# Design review: a nanobody against a HicA family toxin

The target is a bacterial addiction module toxin of the HicA family.

Target sequence: MPKIPGVNPEQAVKALEKVGFRMIRQGKHIIMSDGIIRLTLPRHNPINAFTRGAIARDAGLSPEEFKKLL

Starting nanobody, numbered sequentially along the chain: EVQLVESGGRLVRTGGSLRLSCAASGRDVSDFKIGWFRQAPGKEREVVAAIQWRGGLTWHADFVKGRFTISRDNAKNTVYLQMNSLKPEDTAVYYCAARRIYTSDPGRKLYWGQGTQVTVSS

Co-folded model of the target and the binder:
């Protein structure tokens, strides 16, 4: 389990924008799309390591690739 | 800048299996993400699975997990969708689409194939 401080939703959004995602809806959750898939991100802060891993996997990124984008 | 041609769609029985192919041609496909979509008559087009060409990391929609698997063959510049345990609800035209991952272009253009029909009989 990686020992990384929590990531806030804004950091996650910026990281995903670097690989082609854009926010398409913002409400209870943040919805992003890269034109192929859609991701749901939590709005609450911080995003825990388990949820960060799920986001990276769903975006098609290894944990290492996602970490480098933060 | 990339062209996509789908193949492999046909009539199969419920419970059967089928493999679709998406042949990509063009320069430098390594920076592309490729997805399989489907569209049943009267329904909206929906994403089924996607793969990032570099690294081969995959994503599958929840409604196909455990049944469909996306994969790639770098030597053939081809992406596959292996479909197992097919159901009548899987009947649709299947499309592949591609986009370049690292781009500042505001439009982030998608390149679409022409589609291949999959029909699952009961």
């Amino acid at each position: 389990m990686p020992k990384i401080p929590g990531v806030n939703p804004e950091q996650a959004v910026k990281a995903l924008e670097k690989v082609g995602f854009r926010m398409i809806r913002q409400g209870k959750h943040i919805i992003m799309s890269d034109g192929i898939i859609r991701l749901t991100l939590p709005r609450h802060n911080p995003i825990n390591a388990f949820t960060r891993g799920a986001i990276a996997r769903d975006a098609g990124l290894s944990p290492e690739e996602f970490k480098k984008l933060l | 800048e990339v062209q996509l041609v789908e193949s492999g769609g046909r009539l199969v029985r419920t419970g059967g299996s089928l493999r679709l192919s998406c042949a990509a041609s063009g320069r430098d496909v390594s920076d592309f993400k490729i997805g399989w979509f489907r569209q049943a008559p009267g329904k909206e087009r929906e994403v089924v699975a996607a793969i990032q060409w570099r690294g081969g990391l995959t994503w599958h929609a929840d409604f196909v997990k455990g049944r469909f698997t996306i994969s790639r063959d770098n030597a053939k510049n081809t992406v596959y969708l292996q479909m197992n345990s097919l159901k009548p609800e899987d009947t649709a035209v299947y499309y592949c689409a591609a986009r370049r991952i690292y781009t500042s272009d505001p439009g982030r253009k998608l390149y679409w194939g022409q589609g291949t029909q999959v029909t699952v009989s009961s």

Every structure and binding outcome here comes from computation, with no experimental measurement behind it.

## CDR2 and CDR3 at the target's Gly60 and Gly20 loops

The first mutant changes binder Gln52, which grazes target Gly60, to Arg, and Gly55, which has no steady contact, to Asn. If both are applied, predicted binding goes up. Both new residues hydrogen-bond to the target's Gly60 backbone, and Arg52 forms a salt bridge with target Glu65. Donors probably suit this exposed loop beside an acidic residue. This mutant becomes the template, the best design so far and the base for further substitutions.

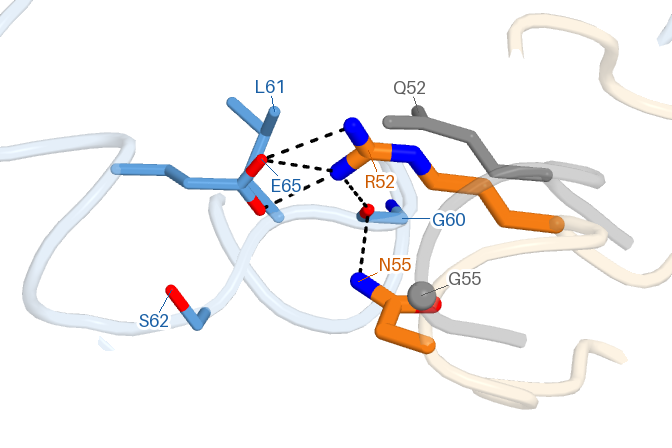
Gln52 to Arg and Gly55 to Asn, with old side chains gray, new ones orange, and target residues, including Gly60 and Glu65, blue. Throughout, dashed lines are the polar contacts of just the one model drawn; only those that persist from model to model count as bonds in the text.

Binder Arg99 bonds to the backbone of target Gly20 and Asp34, Arg108 bonds to that of Gly20, and Leu110 rests on target Ile36. Introduce Arg99 to Thr, Arg108 to Ser and Leu110 to Phe, and you get a steep decline in predicted binding. No reliable pose emerges, perhaps because the shorter polar side chains cannot reach those backbones. The template stays.

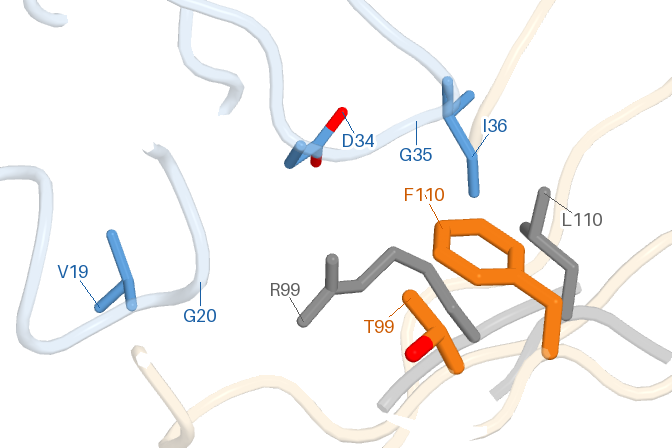
Arg99 to Thr and Leu110 to Phe near target Gly20, Asp34 and Ile36.

Arg52 to Glu alters the partner of target Glu65, while Leu57 to Phe enlarges a residue lying against target Gly60 and Leu61. Bottom line: poorer predicted binding. The binder's placement is uncertain, but repulsion between the two glutamates is a plausible cause.

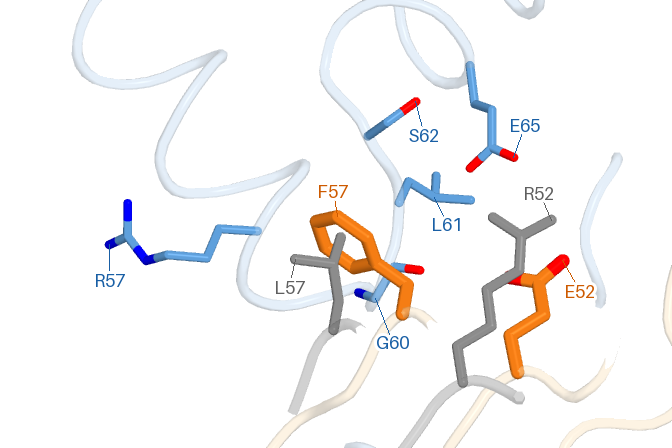
Arg52 to Glu and Leu57 to Phe near target Gly60, Leu61 and Glu65.

## Around target Asp34, Ile36 and the flanking loops

Binder Lys33 pairs with target Asp34, touches Ile36 and bonds to the Ala59 backbone. Binder Leu57 meets target Gly60 and Leu61, while Lys109 has no steady partner. If Lys33 to Arg, Leu57 to Ile and Lys109 to Pro are applied, predicted binding rises sharply. Arg33 keeps the lysine's contacts and adds packing against target Asp34 and Ile37, Ile57 also reaches target Arg57, and Pro109 stays clear. Binder Ile101 gains a backbone bond to target Gly20, while Arg99 loses Gly20 and its packing on Asp34. Arginine's broad tip may fill the site better, though no substitution is isolated. All three enter the template.

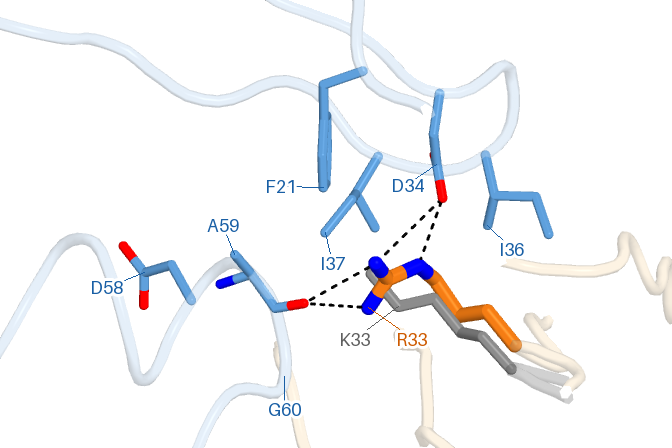
Lys33 to Arg among target Asp34, Ile36, Ile37 and Ala59.

Arg33 to Ile replaces that partner of target Asp34, and Asn55 to Thr replaces a donor to target Gly60. Introduce both and you get a large drop in computed binding. There is no dependable pose, though isoleucine's inability to form the salt bridge is a likely factor.

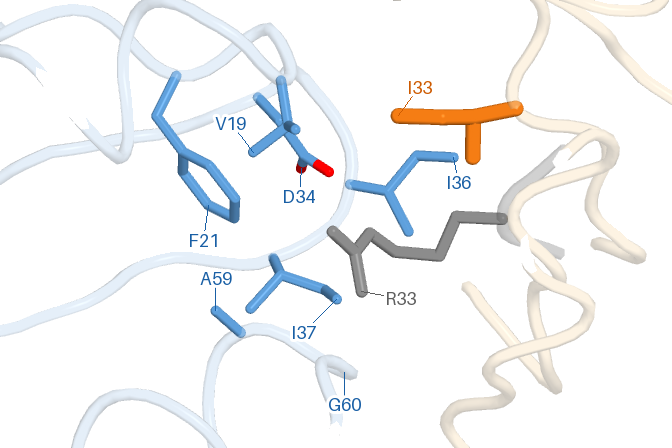
Arg33 to Ile beside target Asp34, Ile36 and Ala59.

Next come Asp28 to Thr, Ile101 to Leu and Gly107 to Asp. Only Ile101 has steady contacts, touching target Val19 and bonding backbone to backbone with Gly20. Bottom line: improved predicted binding. Leu101 keeps the bond but loses the packing, Thr28 and Asp107 stay clear, and binder Tyr102 gains target Leu69. CDR3 may settle more comfortably, but the contacts give no firm explanation. All three substitutions join the template.

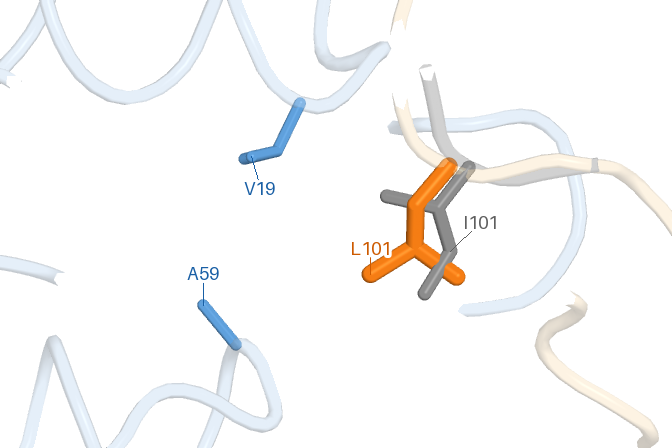
Ile101 to Leu near target Val19 and Ala59.

Binder Arg33 pairs with target Asp34, and Ala50 brushes target Ile36 and Ile37. If Arg33 to Phe and Ala50 to Leu are applied, binding is expected to fall steeply. No trustworthy pose results; lost charge and crowding are both possible causes.

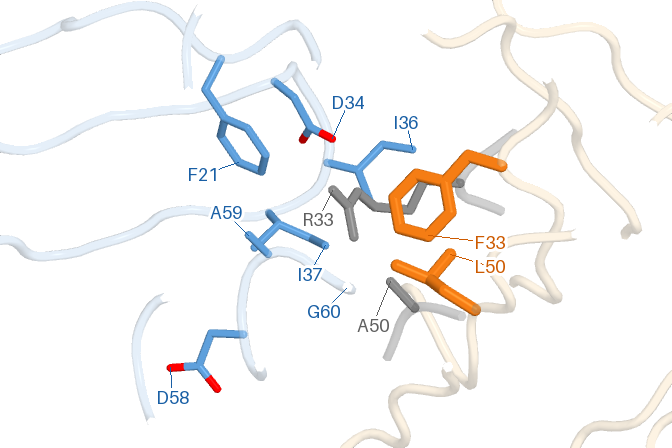
Arg33 to Phe and Ala50 to Leu near target Asp34, Ile36 and Ile37.

## CDR3 along target Val19 and Gly20, and the CDR2 edge

Binder Arg52 holds target Gly60 and Glu65, while Arg99 and Leu101 bond to the backbones of target Asp34 and Gly20 respectively. Introduce Arg52 to Gln, Arg99 to Lys and Leu101 to Ile, and you get much weaker modelled binding. Gln52 rests on target Gly60, Lys99 rests on target Ile36, and Ile101 cedes the Gly20 bond to binder Thr103. The lost polar links probably matter, and lysine's charge does not preserve arginine's bond here.

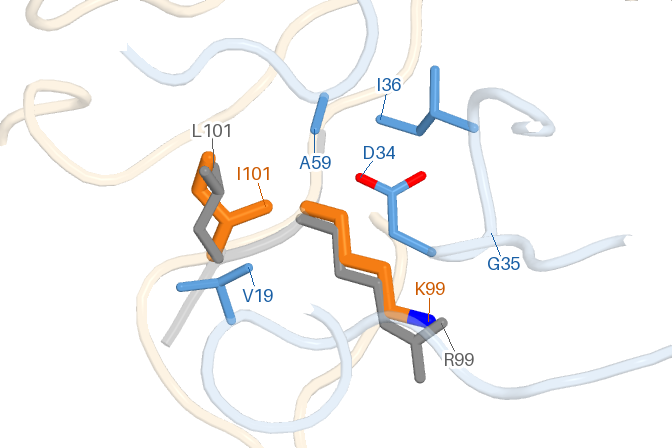
Arg99 to Lys and Leu101 to Ile near target Val19, Asp34 and Ile36.

Arg99 to Pro and Arg108 to Ser replace donors to target Asp34 and Gly20, and Thr103 to Gly trims a residue skimming target Lys18. Bottom line: far poorer predicted binding. None of the new residues holds a steady contact. Binder Pro106 and Asp107 engage target Arg22, apparently too little compensation, and Tyr102 loses its bond to target Glu65 and its contact with Leu69.

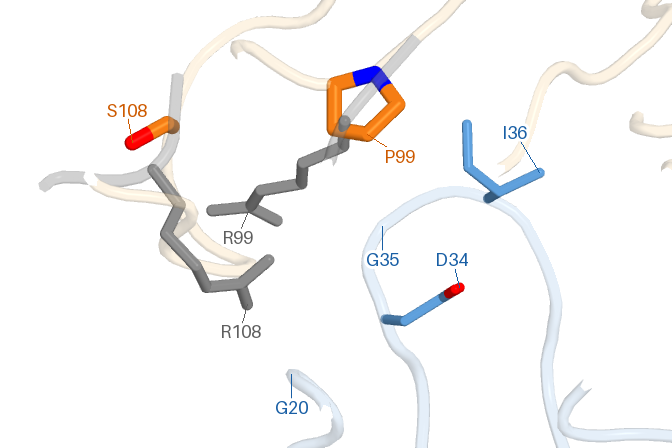
Arg99 to Pro and Arg108 to Ser near target Gly20 and Asp34.

Binder Leu101 bonds to target Gly20, while Tyr102 lies against target Val19, Glu65 and Leu69 and hydrogen-bonds to Glu65. If Leu101 to Met and Tyr102 to Ala are applied, predicted binding stays roughly flat. Ala102 loses the ring's contacts, but Met101 keeps the backbone bond and touches Val19, and binder Thr103 engages target Lys18 and Val19. These gains may offset the loss. The template is unchanged.

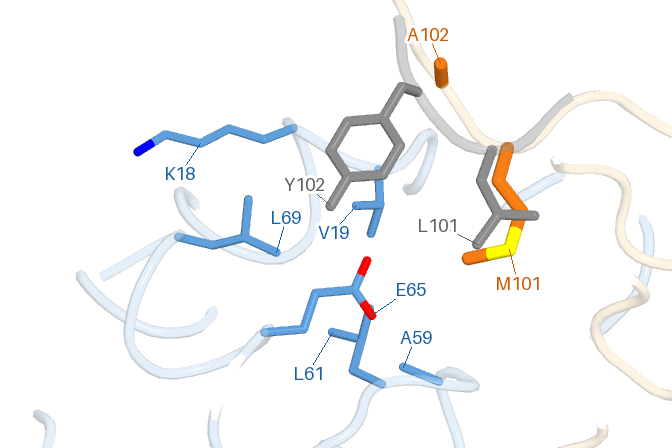
Leu101 to Met and Tyr102 to Ala near target Val19, Glu65 and Leu69.

Binder Ile57 covers target Arg57, Gly60 and Leu61, while Tyr102 and Arg108 bond to target Glu65 and Gly20 respectively. Introduce Ile57 to Asp, Tyr102 to Phe and Arg108 to Thr, and computed binding declines sharply. No reliable pose is found. Since the preceding mutant tolerates losing the tyrosine, the other two substitutions seem likelier causes.

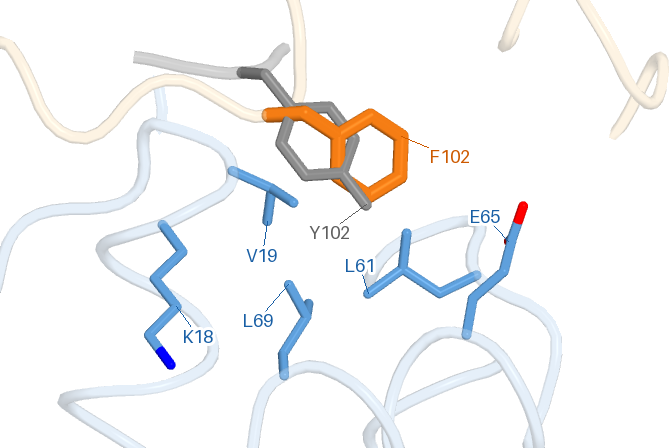
Tyr102 to Phe beside target Val19, Glu65 and Leu69.

Ile57 to Tyr enlarges the residue over target Gly60 and Leu61, while Leu101 to His and Arg108 to Tyr replace partners of target Gly20. Bottom line: much poorer predicted binding. Tyr57 adds target Ser62, His101 trades its bond for packing on target Val19, and Tyr108 has no lasting contact. Binder Thr103 picks up Gly20, but the grip on that loop probably weakens.

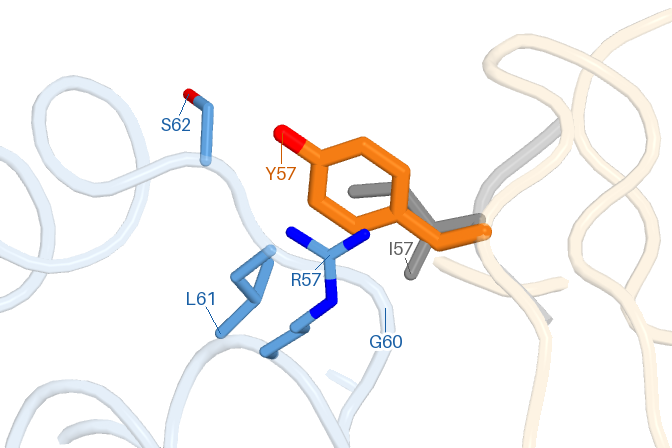
Ile57 to Tyr near target Arg57, Gly60, Leu61 and Ser62.

## The target's Ile36 and Ile37 patch and its rim

Binder Ala50 and Ala97 lightly touch target Ile36, and Ala50 also grazes target Ile37. If Ala50 to Phe and Ala97 to Trp are applied, predicted binding drops steeply. Phe50 meets target Ile37 and Gly60, and Trp97 meets Ile36, but binder Arg33 loses its packing. The rings probably crowd it aside.

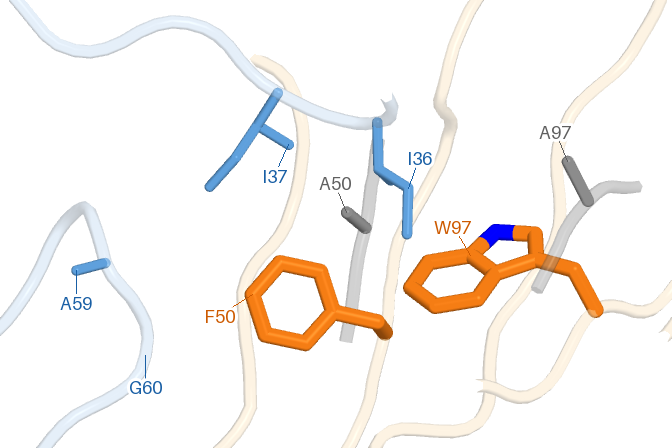
Ala50 to Phe and Ala97 to Trp near target Ile36, Ile37 and Gly60.

Arg33 to Phe and Arg108 to Lys replace partners of target Asp34 and Gly20 respectively. Introduce them and you get a large decline in modelled binding. The pose is uncertain, but the result again suggests that a hydrophobic residue cannot stand in for Arg33.

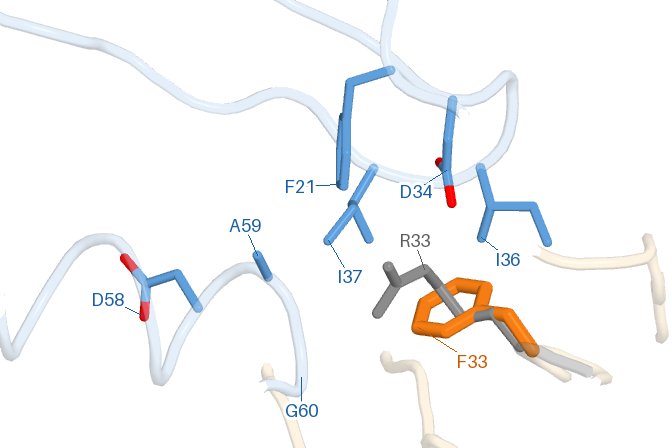
Arg33 to Phe, laid onto the template's pose, near target Asp34, Ile36 and Ile37.

Asn55 to Ser shortens a donor to target Gly60, and Ile57 to Leu reshapes the residue touching target Arg57, Gly60 and Leu61. Bottom line: far poorer predicted binding. Ser55 keeps the bond, but Leu57 misses target Arg57 and binder Tyr102 leaves target Leu69. Such modest changes do not fully explain so large a drop.

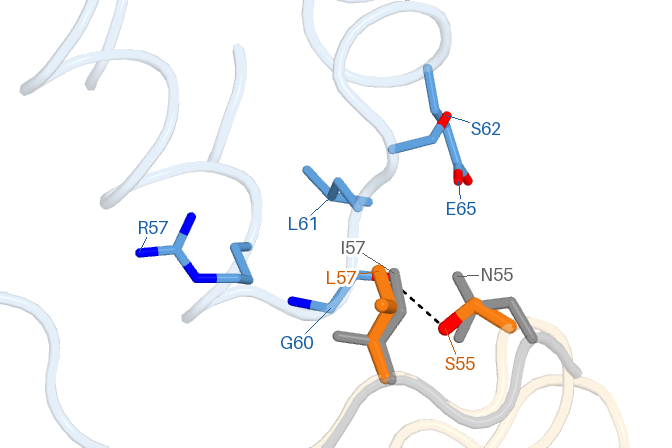
Asn55 to Ser and Ile57 to Leu near target Arg57, Gly60 and Leu61.

Binder Arg33 pairs with target Asp34, Ala97 skims target Ile36, and Tyr102 bonds to target Glu65. If Arg33 to Tyr, Ala97 to Ile and Tyr102 to Asp are applied, binding is predicted to fall sharply. No dependable pose emerges. Losing the salt bridge and placing an acid near Glu65 could both contribute.

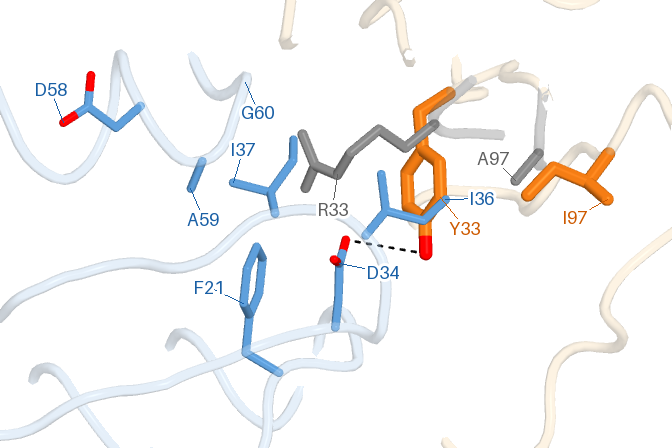
Arg33 to Tyr and Ala97 to Ile near target Asp34, Ile36 and Ile37.

Binder Arg52 and Tyr102 both engage target Glu65, while Ala98 brushes target Ile36. Introduce Arg52 to Leu, Ala98 to Trp and Tyr102 to Thr, and you get much weaker computed binding. Leu52 rests on target Gly60, and Trp98 and Thr102 make only glancing contact. Binder Arg54 takes over the Glu65 salt bridge, but positions 52, 55 and 108 lose their bonds to the target backbone, which probably outweighs that gain.

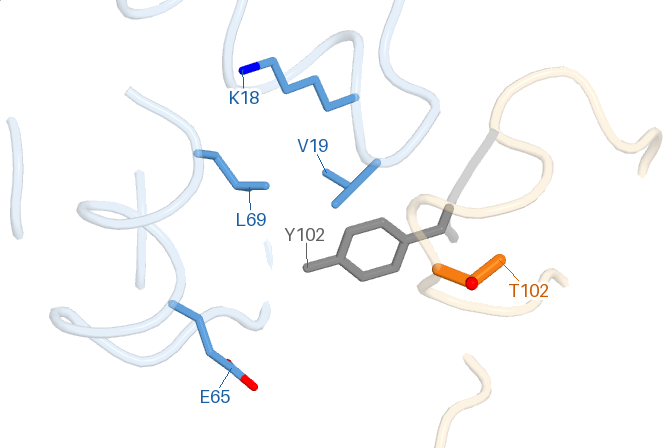
Tyr102 to Thr near target Lys18, Val19, Glu65 and Leu69.

## The whole interface

The best design, predicted to bind far better than the start, carries Asp28 to Thr, Lys33 to Arg, Gln52 to Arg, Gly55 to Asn, Leu57 to Ile, Ile101 to Leu, Gly107 to Asp and Lys109 to Pro.

Final sequence: EVQLVESGGRLVRTGGSLRLSCAASGRTVSDFRIGWFRQAPGKEREVVAAIRWRNGITWHADFVKGRFTISRDNAKNTVYLQMNSLKPEDTAVYYCAARRLYTSDPDRPLYWGQGTQVTVSS

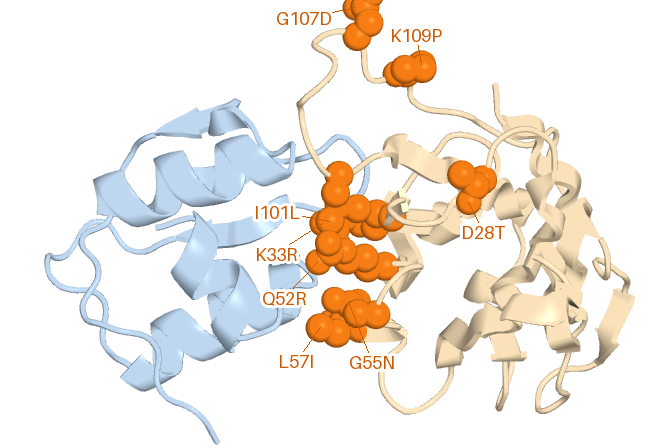
The final complex, with the target pale blue, the binder pale orange and side chains that differ from the start as orange spheres.

This interface is modelled with moderate confidence, and every mutant combines substitutions, so preferences at single positions are inferences. The predictions favor hydrogen-bond donors facing the target's loop backbones, with positive charge beside its acids. On the binder, that means Arg33 for target Asp34 and Ala59, Arg52 for target Gly60 and Glu65, Asn55 for Gly60, and Arg99 and Arg108 for the backbones of target Asp34 and Gly20.

For packing, they favor Ile57 over the target's Gly60 loop. Binder Phe37, Val47 and Leu110 cover target Ile36, and Trp59 covers target Ile37 and Asp58, though of these four only Leu110 is ever varied. Binder positions 101 and 102 appear more flexible while the backbone bond from 101 to target Gly20 survives. The predictions argue against hydrophobic or aromatic residues at binder position 33, acids facing target Glu65, replacing Arg99 or Arg108, and bulk at binder Ala50 and Ala97.